# Side chains at the interface of a minibinder and a metallo-hydrolase

The starting design is a 63-residue minibinder that lays three strands and a helix against the loops of its target, a bacterial MBL fold metallo-hydrolase. Every structure here is a computed model, and every outcome is a prediction rather than a measurement.

Starting binder: SSPLGLKVIILFRVLGRVRYIIIRLPSGEWYIVFFKDPEGLVKHFPPEVQDEVRRIVEEILRQ

Target: MSPTLYLRQIEVGEMANYVYLIGSTRTKKAAVIDPAWEIDRIVKLAQADGMRLTHILVTHTHPDHVGGKLFNLQIQGVAELLDRIDAKVIVHQAEASHLTPFAGSNIMRVEHGDTLSLGDIVVTMIHTPGHTPGSQCFLVQDHLIAGDTLFIGSCGRVDLPSSSPEQMYDSLTNRVMKLDDKTVVLPGHNYAAGRTSSSIGEERNTNPYLQCRSLAAFLRVTGHA

Predicted complex (target, then binder):
């Protein structure tokens, strides 16, 4: 009775975003994480794999992760996906209002430690504010889908409106780095050419943003001091 | 200098590589250029500034 995890990493769009499909090969129920840019391709890939998309999981509400306007660009995302599937949209309560125009009554607000069952697959929400106030990671078995909280060799930027380097330091130190060393890190962007994943253990030992010994050091390395 | 008045507002790097820049046009509009496919996004700029945007991108890539 071991869980039968379906997991797919899909690079989309002009910002090298990773969309993830996660689900159960037994029940064929799946969620899509941060669906944006290439919605028709994402739907067709899930269909070709025999998976039914029942949930949309949102790490944070920037337009390259959920769709919308990004400067001169209009990006397909959650709104366009909801025209094609009937799904609940899982978003941290601190950012849920940003999705109201896209998702309306489909929104399910979550908090740190909440879980979602996709058949026999369990996804745990880990609130990691810093990049945005509602930033979260999804832990599924030994995989961390980290959005823009942790990259391979880097972390999400914390110099944008509503970002907080103080919260990012706390999130990395007290939540992300507390995970088992063998936990696979799946980032939100393909920013480490030649590598699509890492581990908490490797990042603990090599990632300069995880090697800051104080908030003051983290503020310096992120350009805030 | 930028003879057409283009201004690079933001330059974002990860692991030593530029990922995108944000350029403000003289019109006041803001445009983004991703270094995954710089030429693909240069074409979304007004034609009269495209050559200058290419020069900016090439200069950044030479760094």
């Amino acid at each position: 009775m071991s869980p039968t995890l379906y997991l797919r990493q899909i690079e989309v769009g002009e910002m090298a975003n990773y969309v993830y499909l996660i689900g159960s090969t037994r029940t064929k129920k799946a969620a899509v994480i941060d669906p944006a840019w290439e919605i028709d391709r994402i739907v067709k890939l899930a269909q070709a794999d025999g998976m039914r998309l029942t949930h949309i999981l949102v790490t944070h509400t920037h337009p390259d992760h959920v769709g919308g306007k990004l400067f001169n660009l209009q990006i397909q995302g959650v709104a366009e996906l909801l025209d094609r599937i009937d799904a609940k949209v899982i978003v941290h309560q601190a950012e849920a209002s940003h999705l109201t125009p896209f998702a309306g009554s489909n929104i399910m607000r979550v908090e740190h430690g909440d879980t979602l069952s996709l058949g026999d697959i369990v996804v745990t929400m880990i609130h990691t504010p810093g990049h945005t106030p509602g930033s979260q990671c999804f832990l599924v078995q030994d995989h961390l889908i980290a959005g823009d909280t942790l990259f391979i060799g880097s972390c999400g930027r914390v110099d944008l409106p509503s970002s907080s380097p103080e919260q990012m330091y706390d999130s990395l130190t007290n939540r992300v780095m507390k995970l088992d060393d063998k936990t696979v890190v799946l980032p939100g962007h393909n920013y480490a050419a030649g590598r699509t994943s890492s581990s908490i253990g490797e990042e603990r030992n090599t990632n300069p943003y995880l090697q800051c010994r104080s908030l003051a050091a983290f503020l310096r390395v992120t350009g805030h001091a | 200098s930028s003879p057409l008045g283009l201004k690079v507002i933001i330059l974002f790097r990860v692991l030593g590589r530029v990922r995108y820049i944000i350029i403000r046009l003289p019109s006041g509009e803001w445009y983004i250029v991703f270094f995954k496919d710089p030429e693909g996004l240069v074409k979304h700029f007004p034609p009269e500034v495209q050559d200058e945007v290419r020069r900016i991108v090439e200069e950044i890539l030479r760094q």

Target residues are labelled as such; all others belong to the binder. Phe12, Val14 and Arg19 gather around target Tyr191, while Tyr20 hydrogen-bonds to target Arg157. Ile22, Trp30 and Ile32 meet target Phe71, and Phe34, Lys36 and Leu41 lie against target Glu14. Each candidate is built on, and compared with, the best design so far, called the parent.

## The helix and its neighbouring strands

Q: After Ile22 to Val and His44 to Arg, does predicted binding go down?

A: No, it goes up, and both substitutions carry forward. On the helix, His44 only grazes target Asn72 and Leu73, whereas the longer arginine rests against that leucine. Strand residue 22 still meets target Phe71. The added reach may help, but neither substitution is tested alone.

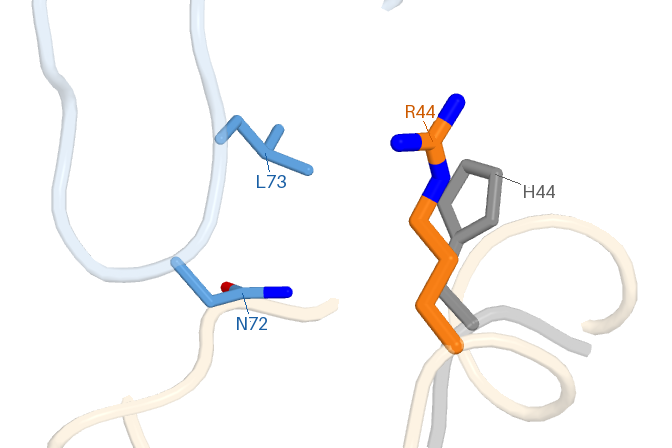
His44 to Arg beside target Asn72 and Leu73, with the old side chain gray, the new orange and target residues blue. Each close-up shows one of several predicted models, with close polar atoms joined by dashes; a bond that most other predictions lack is treated as absent in the text.

Q: Do Asp37 to Tyr and Arg44 to Trp strengthen or weaken the modelled complex?

A: They weaken it greatly, so the parent stays. Loop residue Tyr37 makes fuller contact with target Glu14, and Trp44 still meets target Leu73, but Leu41 loses that leucine. The bulky rings may disturb how the helix sits.

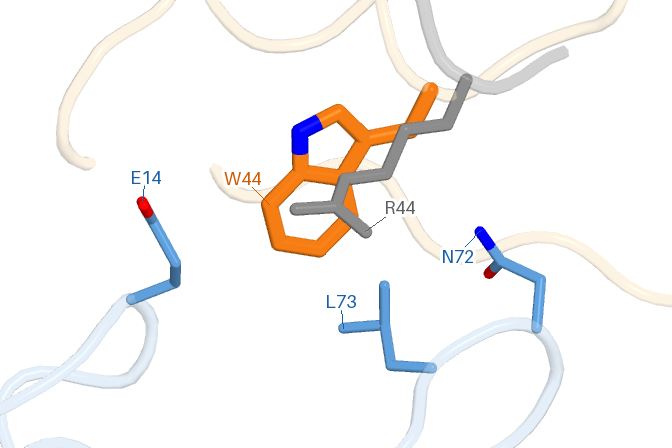
Arg44 to Trp, with target Glu14, Asn72 and Leu73.

## The sheet and the loop after its first strand

Q: Would you expect Phe12 to Arg, Leu15 to Arg and Ile32 to Phe to destabilise the complex?

A: Yes, it is predicted to be far less stable. In the parent, Phe12 touches target Arg157 and Tyr191, Leu15 touches target Gly153 and Ala192, and Ile32 touches target Phe71 and Leu73. Charge and bulk could spoil this packing, but the candidate cannot be placed reliably, so its contacts are unknown.

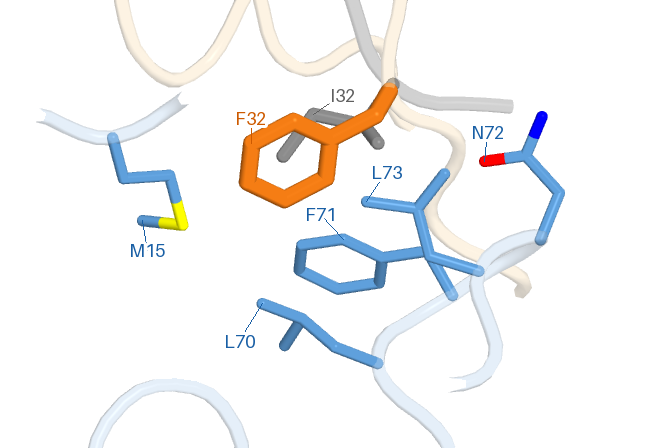
Ile32 to Phe, with target Met15 and Leu70 through Leu73.

Q: What happens to affinity with Leu15 to Phe and Tyr31 to Asn?

A: Predicted affinity falls sharply. The parent's Leu15 fits against the small target residues Gly153 and Ala192, while Tyr31, on the third strand, leans on target Asn72. No trustworthy binding arrangement emerges for the candidate, leaving the cause unclear.

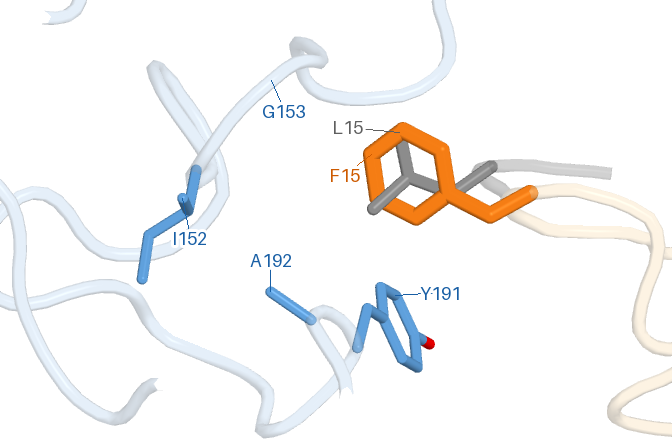
Leu15 to Phe, with target Ile152, Gly153, Tyr191 and Ala192.

Q: True or false: the Phe12 to Tyr candidate is predicted to bind less tightly than the parent.

A: False; it is predicted to bind more tightly and becomes the parent. Both rings lie against target Arg157 and Tyr191, and elsewhere Lys36 gains contact with target Glu14. This lone substitution earns the credit. Its hydroxyl may suit the polar surroundings, although no new hydrogen bond appears.

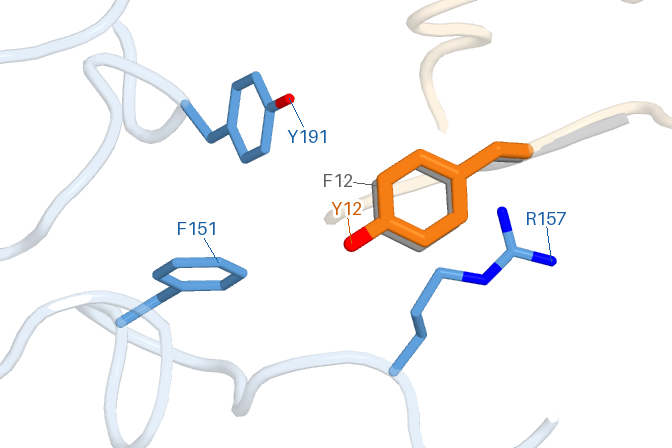
Phe12 to Tyr, with target Phe151, Arg157 and Tyr191.

Q: Is the candidate with Ile10 to Val, Arg19 to Gly and Asp37 to Glu better, worse or tied?

A: Far worse, by prediction. Gly19 gives up both arginine's packing against target Tyr191 and its hydrogen bond to that residue's backbone, and glycine may also loosen the second strand. Leu15 shifts from target Gly153 and Ala192 to target Ala193. Position 10 loses only faint contacts, and position 37 still grazes target Glu14.

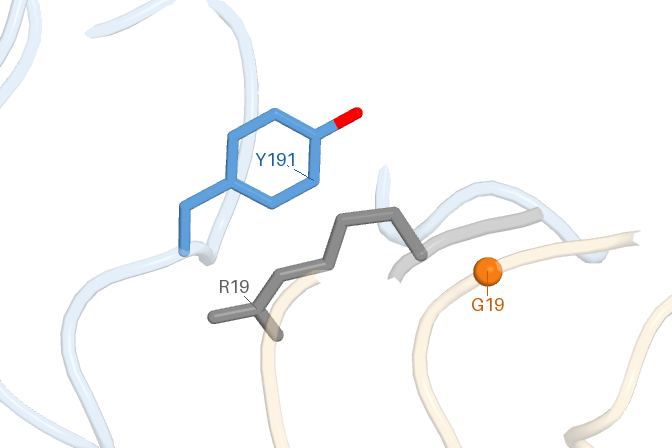
Arg19 to Gly, with target Tyr191.

Q: After Leu15 to Met and Val22 to Tyr, does predicted binding go down?

A: Yes, steeply. The binder's new methionine keeps target Ala192 but loses target Gly153. Tyr22 still meets target Phe71, while Phe34 loses target Leu70. A poorer loop fit or crowding by the tyrosine could be responsible.

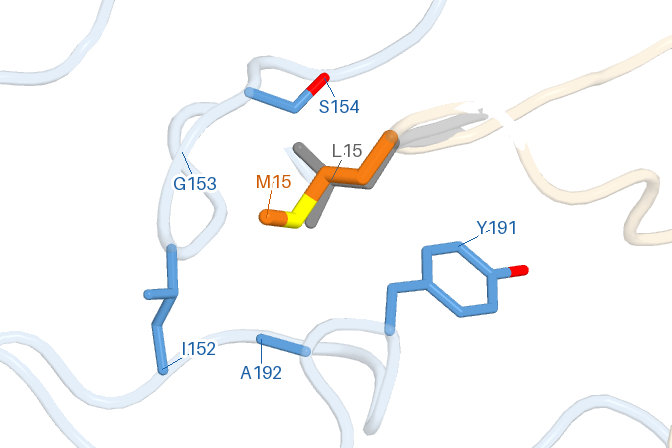
Leu15 to Met, with target Gly153, Ser154 and Ala192.

Q: Do Arg19 to Glu and Tyr20 to Phe strengthen or weaken the modelled complex?

A: They weaken it. These second-strand positions still touch target Tyr191 and Met15 respectively, but their hydrogen bonds to target Arg157 and the target Tyr191 backbone vanish. Phe34 also shifts away from target Trp37, Leu70 and Leu73, suggesting that those bonds help align the sheet.

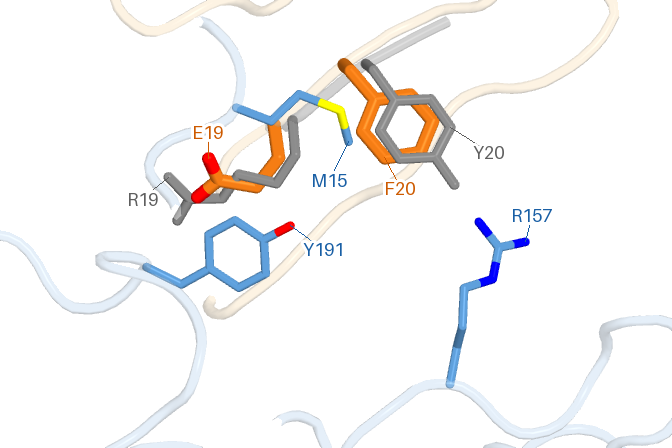
Tyr20 to Phe and Arg19 to Glu, with target Met15, Arg157 and Tyr191.

Q: Would you expect Leu15 to Phe and Phe34 to Leu to destabilise the complex?

A: Yes, lower stability is predicted. On the third strand, Leu34 keeps target Glu14 and Met15 but loses target Trp37, Leu70 and Leu73, probably because it is too small to span this hydrophobic patch. Phe15 also loses target Ala192, so either substitution may contribute.

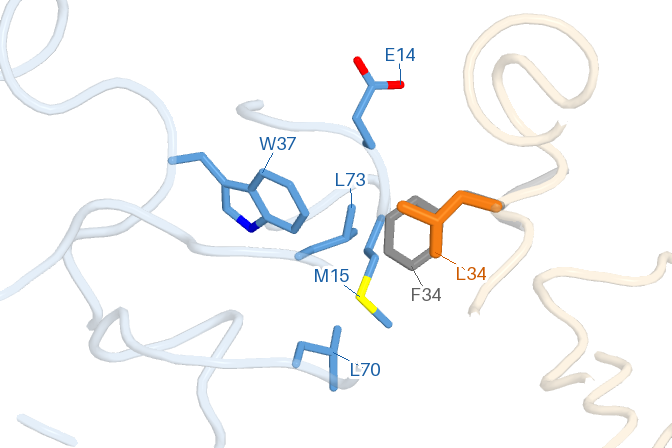
Phe34 to Leu, with target Glu14, Met15, Trp37, Leu70 and Leu73.

## The interface edges and target Glu14

Q: What happens to affinity with Trp30 to Glu and Gly40 to Lys?

A: Predicted affinity rises, and both carry forward. Gly40 has no lasting contact, whereas Lys40 reaches from the helix to form a salt bridge with target Glu14. Glu30 touches target Phe71 as tryptophan does, and Ile32 gains target Leu70. The charge pair is a plausible cause, though it is not isolated.

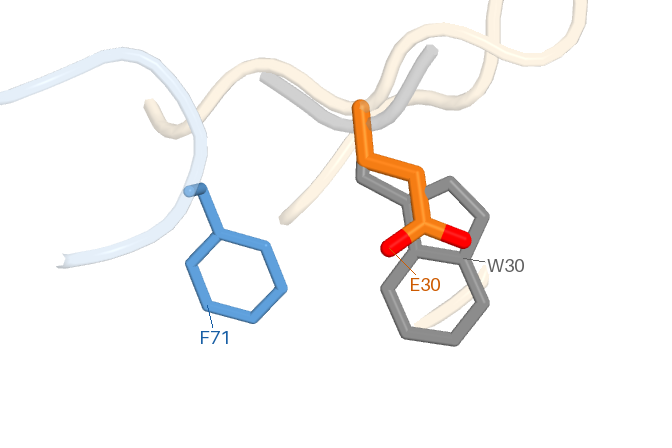
Trp30 to Glu, with target Phe71.

Q: True or false: with Val14 to Pro and Asp37 to Asn, predicted binding is less tight than the parent's.

A: True. Asn37 removes a negative charge near target Glu14, which ought to help, but it makes no lasting contact. Pro14 keeps target Tyr191, while Phe34 loses target Leu70. Proline lacks a backbone hydrogen-bond donor and may distort the first strand.

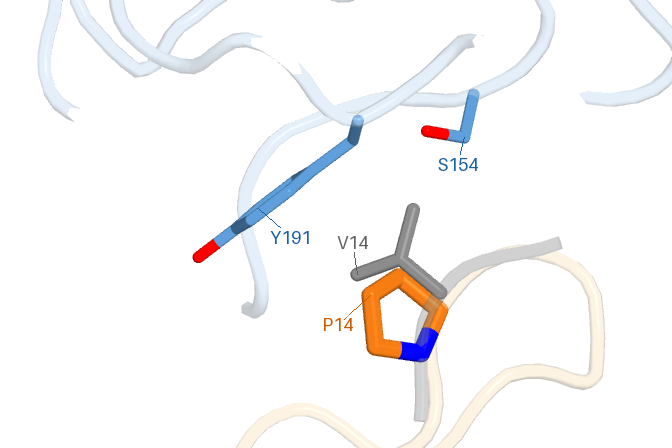
Val14 to Pro, with target Ser154 and Tyr191.

Q: Is the candidate with Val22 to Ile, Lys36 to Leu and Leu41 to Ser better, worse or tied?

A: Better, by prediction, and all three carry forward. Loop residue Leu36 keeps target Glu14 and Ala16 but forfeits lysine's salt bridge to target Glu11 and hydrogen bond to target Gly13. Ile22 stays on target Phe71, while Ser41 loses target Leu73 and only brushes target Glu14. Arg44 now pairs with that glutamate and Asp37 no longer sits close to it, so a better charge arrangement may outweigh the losses.

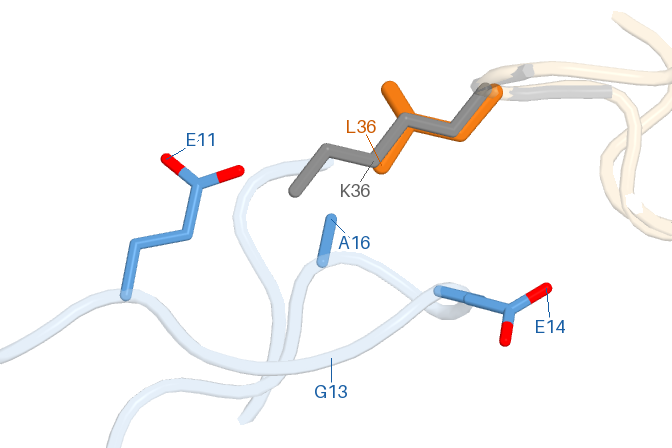
Lys36 to Leu, with target Glu11, Gly13, Glu14 and Ala16.

## The hydrophobic contacts

Q: After Ile32 to Val and Leu36 to Phe, does predicted binding go down?

A: Yes, it does. The shorter Val32 keeps target Phe71 and Leu73 and its backbone hydrogen bond to target Asn72, but both it and Phe34 lose target Leu70. Phe36 leaves target Ala16 and merely skims target Glu14. Both sites appear less well filled.

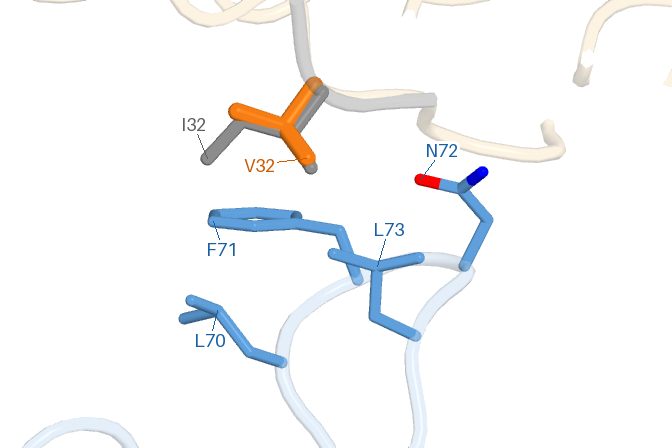
Ile32 to Val, with target Leu70 through Leu73.

Q: Do Phe34 to His, Leu36 to Arg and Lys40 to Arg strengthen or weaken the modelled complex?

A: They weaken it greatly. The smaller, more polar His34 loses target Trp37, Leu70 and Leu73. Arg36 trades leucine's packing for a salt bridge with target Glu11, and Arg40 preserves the bridge to target Glu14. The extra charge pair apparently cannot replace the hydrophobic contact.

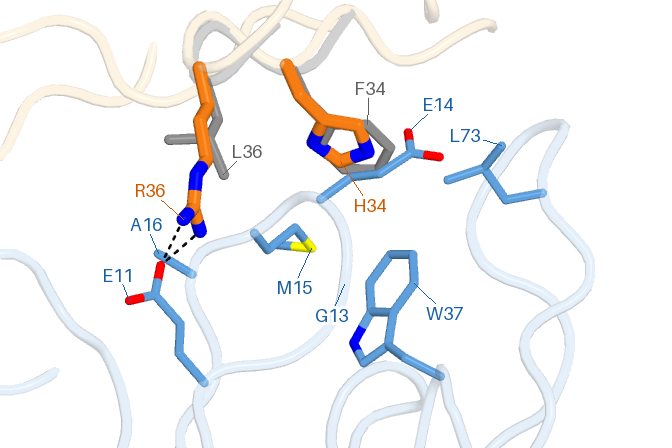
Phe34 to His and Leu36 to Arg, with target Glu11, Glu14, Met15, Trp37 and Leu73.

Q: Would you expect Leu4 to Asn, Tyr12 to Phe and Leu15 to Phe to destabilise the complex?

A: Yes, lower stability is predicted. Loop position 4 has no lasting target contact either way, Phe12 adds target Tyr191, and Phe15 exchanges target Ala192 for that same tyrosine. These contacts explain little, although Phe12 reverses a substitution that helps on its own.

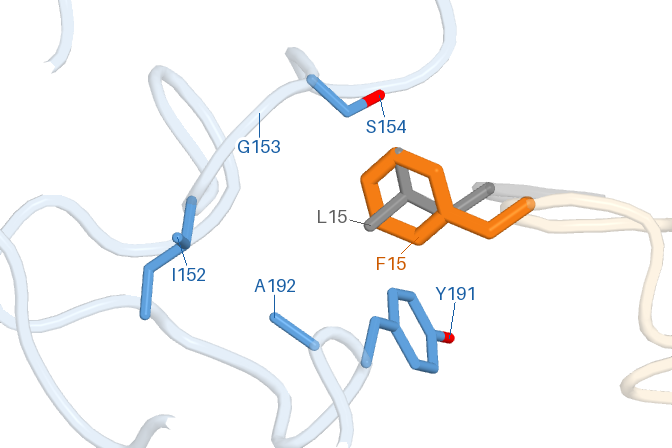
Leu15 to Phe, with target Gly153, Ser154, Tyr191 and Ala192.

Q: What happens to affinity with Phe34 to Tyr, Ser41 to Met and Arg44 to Val?

A: Predicted affinity falls sharply. Val44 loses arginine's salt bridge to target Glu14 and its contact with target Leu73, which Met41 only grazes. Tyr34 keeps most of phenylalanine's partners but loses target Leu70; its hydroxyl may fit this nonpolar patch poorly.

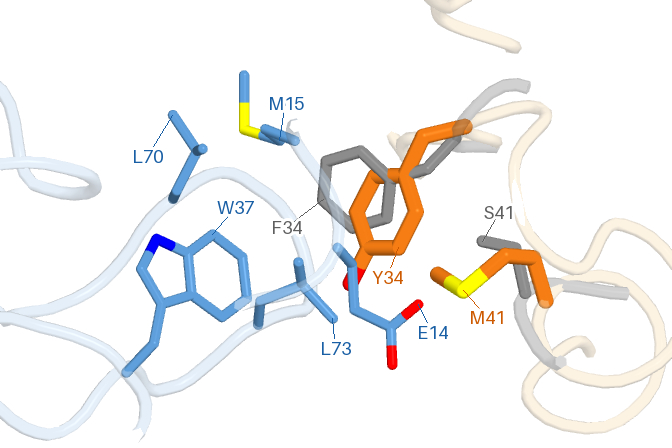
Phe34 to Tyr and Ser41 to Met, with target Glu14, Met15, Trp37, Leu70 and Leu73.

## The whole interface

The best design is predicted to bind far better than the start. It carries Phe12 to Tyr, Trp30 to Glu, Lys36 to Leu, Gly40 to Lys, Leu41 to Ser and His44 to Arg, with position 22 back at isoleucine.

Final binder: SSPLGLKVIILYRVLGRVRYIIIRLPSGEEYIVFFLDPEKSVKRFPPEVQDEVRRIVEEILRQ

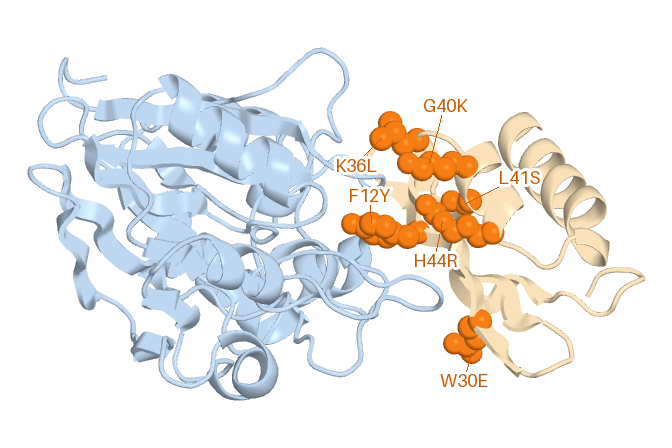
The final complex, with the target pale blue, the binder pale orange and side chains that differ from the start as orange spheres.

The predictions favour a hydrophobic centre: Phe34 spanning target Met15, Trp37, Leu70 and Leu73, with Ile32 and either isoleucine or valine at 22 against target Phe71. Around it, they favour Tyr12 and Tyr20 beside target Arg157, Arg19 hydrogen-bonded to target Tyr191, and Leu15 against target Gly153 and Ala192. Target Glu14 is best matched by positive side chains at 40 and 44, with leucine at 36.

Most substitutions arrive in groups, so the warnings are tentative. The predictions disfavour smaller or more polar residues at 34, resizing Ile32, replacing Leu15 or Arg19, proline at 14, and large aromatic rings at 22, 36 or 44.